# Substitutions in a nanobody against a Mut7-C RNAse domain protein

The target is a Mut7-C RNAse domain-containing protein from an unclassified Hydrogenophaga.

Target sequence: MNATPESTAPTEPSPLCEPCQGIQRNWRGAPGHPELQQGKHRKELRGEVQVTITGYFCDRCGAHWHYTNDKTNQRAGWSLAPK

Starting nanobody, numbered sequentially like the target: DVQLQASGGGSVQAGGSLRLSCVASQNIDDFASMGWYRQVPGSQRERVALIKGDRATYAGSVEGRFTISRDNAKNSIYLQMNNLKPEDSAVYYCRAIGFDEYWGQGTQVTVSS

In silico complex, binder last:
Amino acid sequence: MNATPESTAPTEPSPLCEPCQGIQRNWRGAPGHPELQQGKHRKELRGEVQVTITGYFCDRCGAHWHYTNDKTNQRAGWSLAPK
Amino acid sequence: DVQLQASGGGSVQAGGSLRLSCVASQNIDDFASMGWYRQVPGSQRERVALIKGDRATYAGSVEGRFTISRDNAKNSIYLQMNNLKPEDSAVYYCRAIGFDEYWGQGTQVTVSS
């Protein structure tokens, strides 16, 4: 569809691709998408609970995601990695 | 911090071969994967080859012509590029994926007809 002219400026962060936009954030068990490349994990203490955080990198848009596996927190799961 | 140093680019005639090298500043077993990407000016980077442990995968446009390999003793991966075509001309980058991602500086490959 050729509805709008190019609107992105070169200095702004690239927008997420459609598959990344579809990721449900902060919901444990939500799926990622097939073009995420799985990286290594780290363990982190949050209070008295040890959680696992895994890095993921989208080959399409370059987004850097974390997946937090915290079985005590339904609001864990996918988040964009801090800059 | 992790550093990746890519080298081995150059100019060749179509049908020729080149071998790219990428040396990491740490043991490459510490990464989940490493790979080669390429970029032509004005286009997005594209994945050319990926290696995870002993398994290699390739973009369809290079399958059968390019081979990725690793040498853990030298903390290196390689890309053997055979039967090169003008459309293979690009800057080639190595990438390593751990908890974070790391990119090398790139090495220019130019294939003339």

All structures and binding effects here are model predictions, and experiments might show something different.

## S33T

The binder's Ser33, in CDR1, had no stable contact with the target. The model suggested that S33T left affinity lower than before. Threonine made no lasting contact either, so the interface did not explain the loss. The starting design remained the parent, from which the next mutant was made.

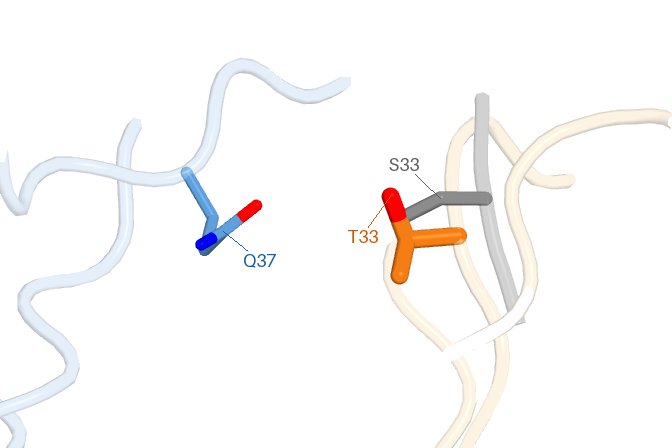
S33T near the target's Gln37, with the old side chain in gray, the new one in orange and the target in blue. In every panel, a dashed line is a polar contact in that particular model; the text goes by what most predictions agree on, which may be fewer bonds.

## G53S

The binder's Gly53, in CDR2, also lacked a steady partner. G53S left predicted binding essentially unchanged. Serine did not engage the target, which probably explains its small effect, and it was not kept.

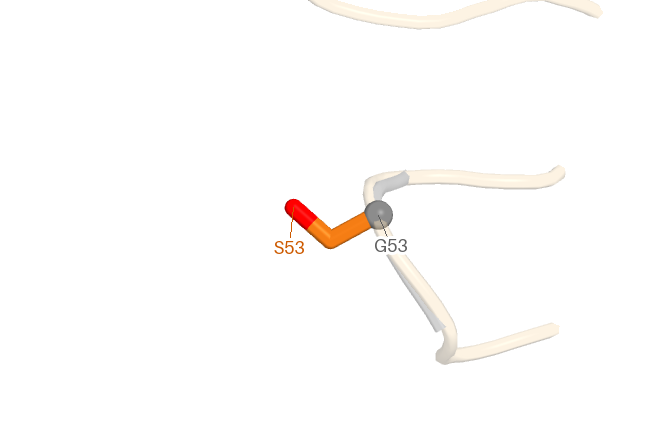
G53S, with the old binder laid onto the new pose and no target residue close enough to draw.

## D29F and G98N

Asp29 in CDR1 grazed the target's Lys40, while Gly98 in CDR3 formed a backbone-to-backbone hydrogen bond with it. The mutant complex was predicted to bind less tightly than the parent. Asn98 kept the bond and rested against Lys40, but Phe29 found no partner. Losing a negative charge near lysine or giving up glycine's flexibility could have been responsible. Both substitutions were dropped.

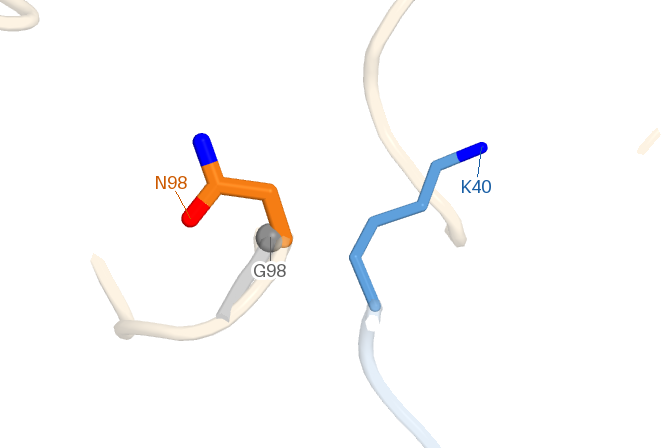
G98N beside the target's Lys40.

## D30E and F99A

Asp30 in CDR1 brushed the target's Lys40. Phe99 in CDR3 lay against the target's His41, Arg42, Ile53, Thr54 and His66. The model put this mutant's affinity far below the parent's, and it was discarded. Glu30 gained a hydrogen bond to Lys40 involving the backbone, but Ala99 only skimmed Lys40, Phe57 and His64. Removing the broad aromatic surface was the likelier cause, although the pair did not isolate it.

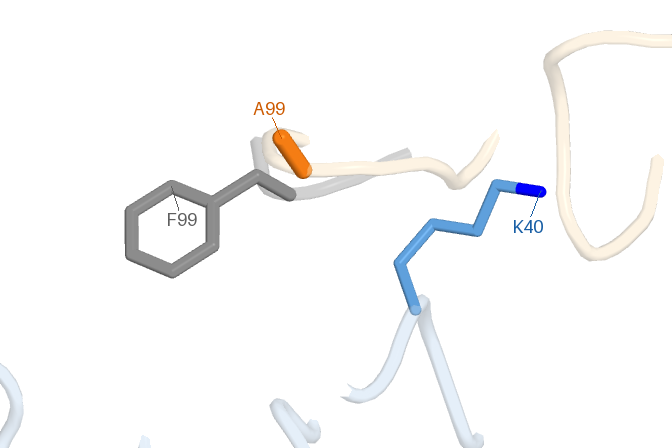
F99A and the target's Lys40, with the old binder laid onto the new pose.

## D30T and R95Y

The binder's Asp30 lightly touched the target's Lys40, and Arg95 in CDR3 formed a salt bridge with the target's Asp59. Together, D30T and R95Y strengthened predicted binding, and the mutant became the parent.

Thr30 stayed at the margin, while Tyr95 settled against the target's Phe57 and the pose shifted. The binder's Tyr37 now leaned on Asp59, its Gln44 hydrogen-bonded to the backbone of Arg60, and its Ile97 left Phe57 and gained Gly39. Aromatic packing may have outweighed the lost salt bridge, but neither substitution was tested alone.

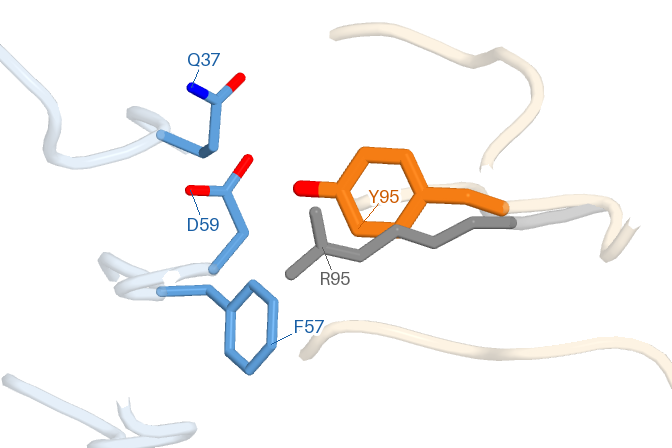
R95Y with the target's Gln37, Phe57 and Asp59.

## D100R

Asp100 in CDR3 had no persistent target contact. The D100R complex was computed to bind more tightly than the parent, and the substitution was carried forward. Arg100 only grazed the target's His64. So light a contact hardly explained the gain, though reversing the charge may have helped.

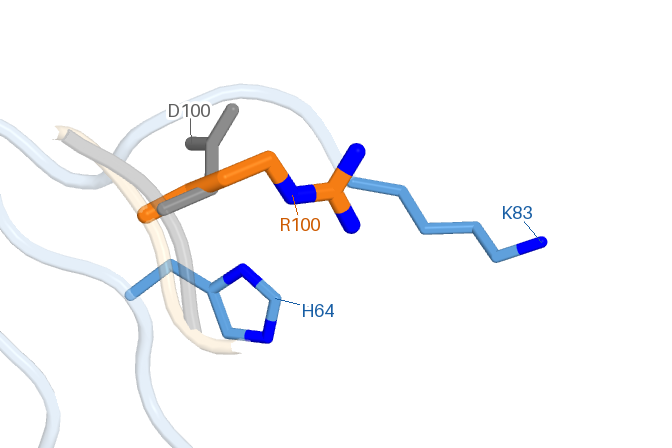
D100R with the target's His64 and Lys83.

## T30W, F31S and G98P

Thr30 and Phe31 in CDR1 both brushed the target's Lys40, to which the binder's Gly98 was bonded through the backbone. The model suggested that these substitutions left affinity much lower than before, so the parent stayed.

Trp30 had no steady contact, Ser31 hydrogen-bonded to Lys40, and Pro98 retained the backbone bond. The binder's Ile97 gained the target's Gln38, but its Ala32 lost Gly39 and its Glu101 lost a hydrogen bond to His64. Proline may have strained CDR3, or the other changes may have disturbed CDR1.

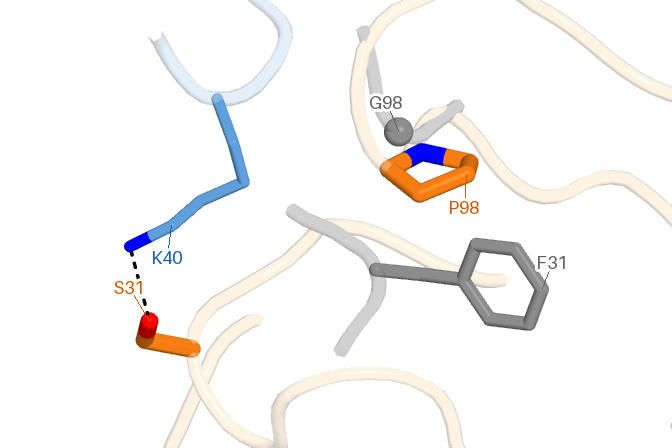
G98P and F31S around the target's Lys40.

## Y95V

The binder's Tyr95 rested on the target's Phe57. Y95V greatly weakened predicted binding and was not kept. Valine had no stable contact, and the binder's Leu50, Tyr37 and Phe99 picked up contacts with the target's Gln37, Phe57 and His64, respectively, while its Ile97 lost Gly39. This single substitution showed that position 95 mattered, presumably because a short side chain could not reach Phe57.

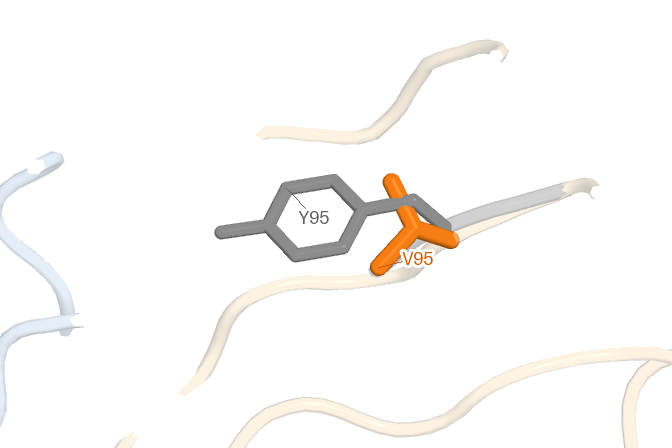
Y95V, with the old binder laid onto the new pose and no target residue within drawing range.

## A32S, D54G and Y95R

Ala32 in CDR1 sat against the target's Gly39 and Lys40, Asp54 in CDR2 had no regular partner, and Tyr95 met the target's Phe57. The mutant was predicted to bind far less tightly than the parent and was set aside. The model could not place it reliably, so no new contacts could be read. Losing the tyrosine may have contributed, but arginine had allowed a pose in the starting design, suggesting that the other changes mattered too.

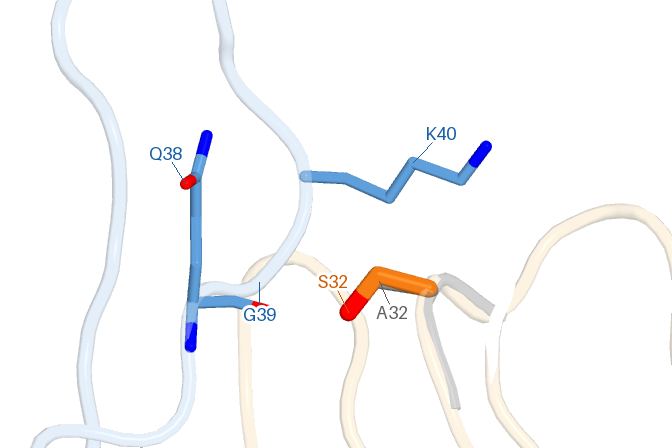
A32S near the target's Gln38, Gly39 and Lys40, with the mutant laid onto the parent's pose.

## E101P

Glu101 in CDR3 lay against the target's Phe57 and His64 and hydrogen-bonded to the latter. The model suggested that E101P left affinity about where it was, and the parent was retained. Proline touched both residues without the hydrogen bond, while the binder's Phe99 gained a backbone hydrogen bond to His64. One bond may have compensated for the other.

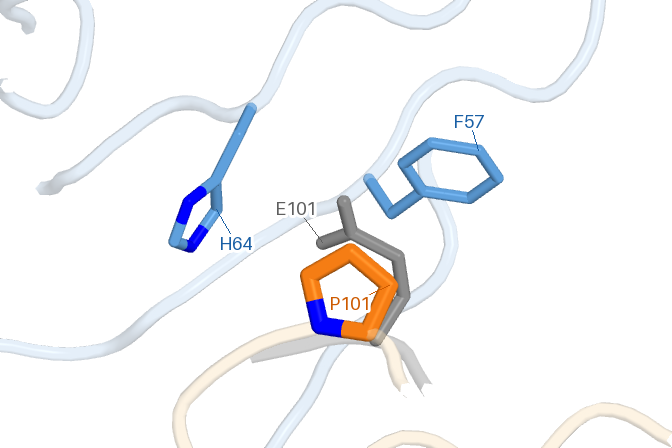
E101P against the target's Phe57 and His64.

## R55G, I97L and E101P

Arg55 in CDR2 had no steady contact. In CDR3, Ile97 touched the target's Gln37 and Gly39, and Glu101 engaged its Phe57 and His64. The three substitutions strengthened predicted binding, and this mutant became the parent.

Gly55 remained unengaged, Pro101 lay on Phe57 and His64, and Leu97 added Phe57 to isoleucine's contacts. The binder's Tyr37 and Tyr95 both gained hydrogen bonds to the target's Gln37, with Tyr95 also pressing against it. Leucine's different branching may have improved the fit. E101P alone had been neutral, but the shares of the three could not be separated.

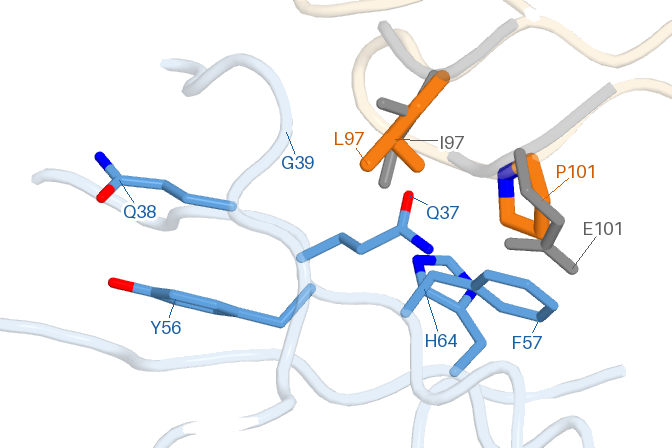
I97L and E101P with the target's Gln37, Gln38, Gly39, Tyr56, Phe57 and His64.

## A32Y, L50T and Y95Q

The binder's Ala32 sat against the target's Gly39 and Lys40, Leu50 in CDR2 grazed Gln37, and Tyr95 engaged Gln37 and Phe57. The mutant complex was expected to bind much less tightly than the parent and was dropped.

Tyr32 added the target's Gln38, Thr50 lost contact, and Gln95 merely brushed Phe57. The binder's Tyr37 exchanged its hydrogen bond to Gln37 for contact with Phe57. Dismantling the interactions around Gln37 was a plausible cause, though crowding by Tyr32 could not be excluded.

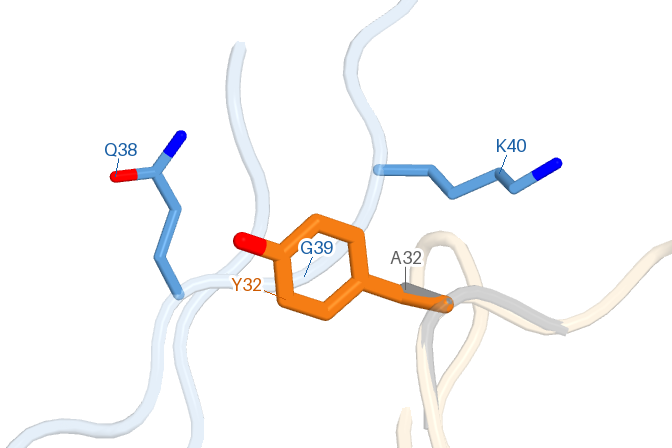
A32Y with the target's Gln38, Gly39 and Lys40, the old binder being laid onto the new pose.

## A32V, F99W and P101L

The binder's Ala32 met the target's Gly39 and Lys40, and its Pro101 met Phe57 and His64. Its Phe99 covered His41, Arg42, Ile53, Thr54, Gly55 and His66, with a backbone hydrogen bond to His64. The model suggested that these substitutions left affinity far lower than before, and none was kept. No trustworthy pose emerged. Each enlarged an interface side chain, so overcrowding was possible, but no single one could be blamed.

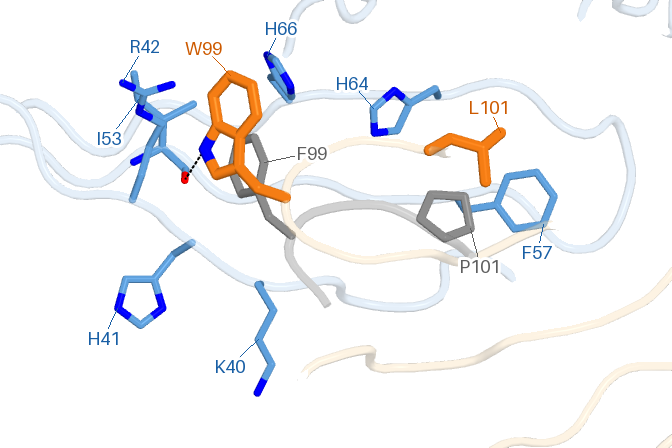
F99W and P101L with the target's Lys40, His41, Arg42, Ile53, Phe57, His64 and His66.

## D29G and F99V

The binder's Asp29 skimmed the target's Lys40, while Phe99 filled the patch around His41 and Ile53. The pair sharply weakened predicted binding, leaving the parent in place. The mutant's position on the target was uncertain. Valine, like alanine earlier, was probably too small for the patch, although D29G may have added to the loss.

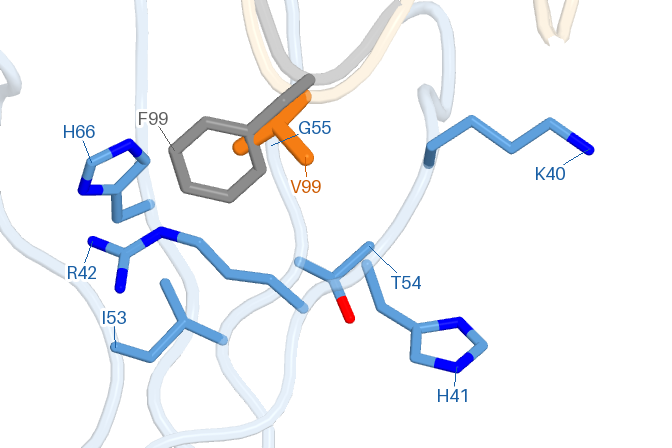
F99V with the target's Lys40, His41, Arg42, Ile53, Thr54, Gly55 and His66.

## T30D, Y95R and R100D

These substitutions restored starting residues. The binder's Thr30 and Arg100 had lightly touched the target's Lys40 and His64, respectively, and Tyr95 had engaged Gln37 and Phe57. The mutant was computed to bind less tightly than the parent and was not adopted.

Asp30 grazed Lys40, and Asp100 grazed His66. Arg95 touched Phe57 and regained its salt bridge to Asp59. The binder's Tyr37 gained Phe57 and its Arg47 leaned on Asp59, but both tyrosine hydrogen bonds to Gln37 were gone. The salt bridge apparently could not offset the combined losses.

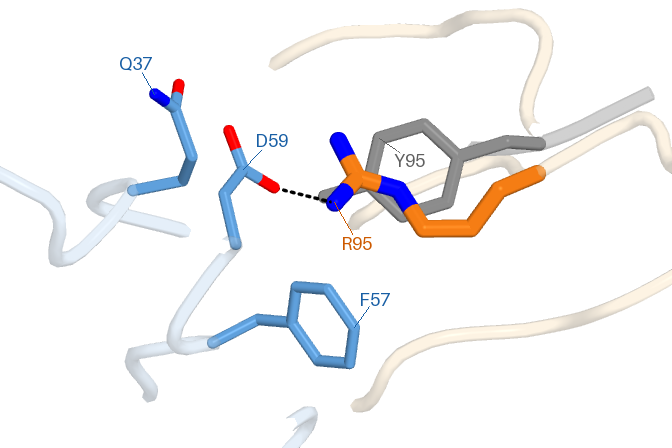
Y95R with the target's Gln37, Phe57 and Asp59.

## F99L

The binder's Phe99 spanned the target's surface from His41 and Arg42 to Ile53, Thr54, Gly55 and His66. The model suggested that F99L lowered affinity, and phenylalanine was retained. Leucine kept His41, Arg42 and the backbone bond to His64 but lost the rest, while the binder's Arg45 gained the target's Pro10. Hydrophobicity alone seemed insufficient without the ring's reach.

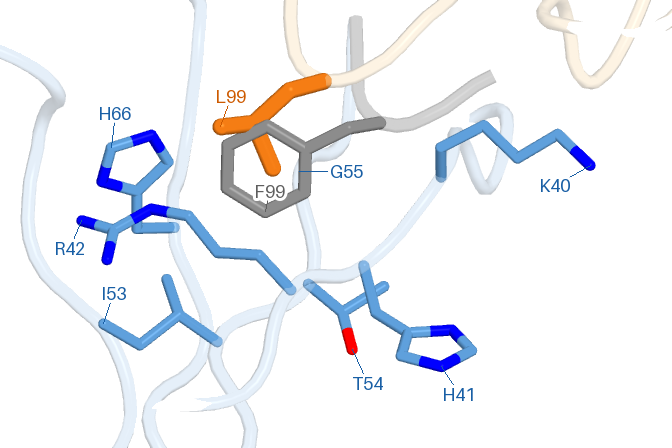
F99L with the target's Lys40, His41, Arg42, Ile53, Thr54, Gly55 and His66.

## Y95P

The binder's Tyr95 hydrogen-bonded to the target's Gln37 and lay against both Gln37 and Phe57. Y95P severely weakened predicted binding and was discarded. The model found no dependable arrangement for the complex. Proline removed the aromatic ring and hydroxyl, and may also have disrupted the strand leading into CDR3.

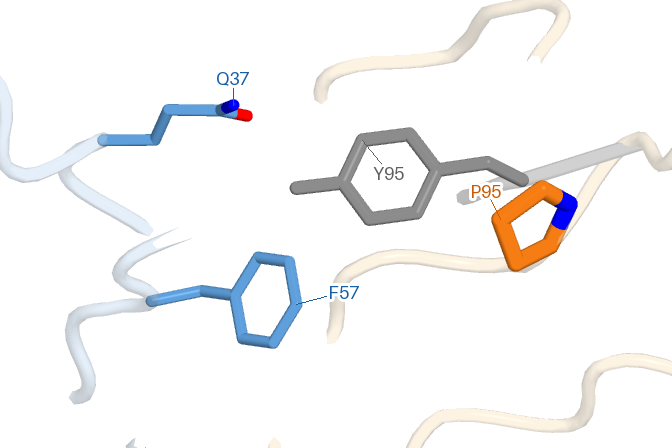
Y95P near the target's Gln37 and Phe57, with the mutant laid onto the parent's pose.

## F99Y

The binder's Phe99 contacted the target's His41, Arg42, Ile53, Thr54, Gly55 and His66. The F99Y complex was predicted to bind less tightly than the parent, which was kept. Tyrosine preserved the backbone bond to His64 and added a hydrogen bond to His66, but lost Thr54 and Gly55. Accommodating the hydroxyl probably displaced the ring from its closest fit.

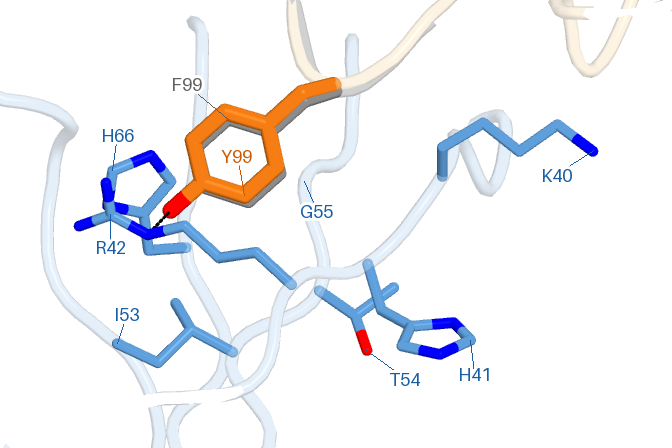
F99Y with the target's Lys40, His41, Arg42, Ile53, Thr54, Gly55 and His66.

## The resulting design and the target's preferences

The best design carried D30T, R55G, R95Y, I97L, D100R and E101P. Its predicted binding was far stronger than at the start, and its interface was modelled with confidence.

Final sequence: DVQLQASGGGSVQAGGSLRLSCVASQNIDTFASMGWYRQVPGSQRERVALIKGDGATYAGSVEGRFTISRDNAKNSIYLQMNNLKPEDSAVYYCYALGFRPYWGQGTQVTVSS

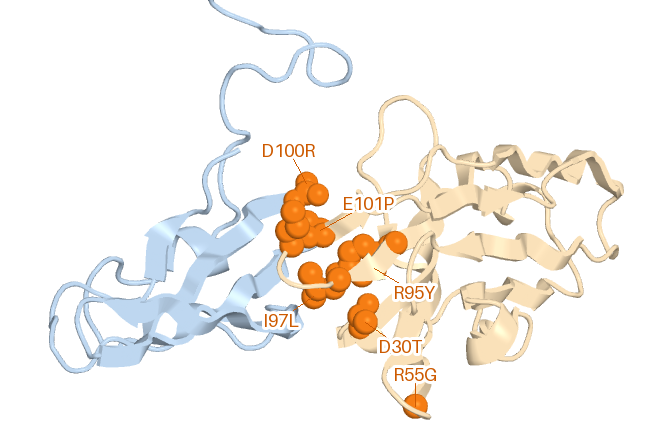
The whole final complex, with the target in pale blue, the binder in pale orange and side chains that differ from the start as orange spheres.

The predictions favored a binder that covered the target's strands mainly with CDR3. Position 99 called for phenylalanine on the patch formed by His41, Arg42, Ile53, Thr54, Gly55 and His66. Position 95 favored tyrosine, whose ring met the target's Phe57 and which also hydrogen-bonded to Gln37. The binder's Leu97, Pro101 and Trp103 completed the nonpolar surface around Phe57, although glutamate served about as well at 101. Arginine was preferred to aspartate at 100.

Around this core, the binder's Gly98 bonded to the backbone of the target's Lys40, and its Ala32 fitted against Gly39 and Lys40. Keeping both small looked prudent, though they were changed only in combinations. In the framework, Tyr37 hydrogen-bonded to the target's Gln37 and Asp59, and Arg47 formed a salt bridge with Asp59.

The predictions argued against shrinking the side chain at 95 or 99, placing proline at 95, or giving up close packing for an extra hydrogen bond.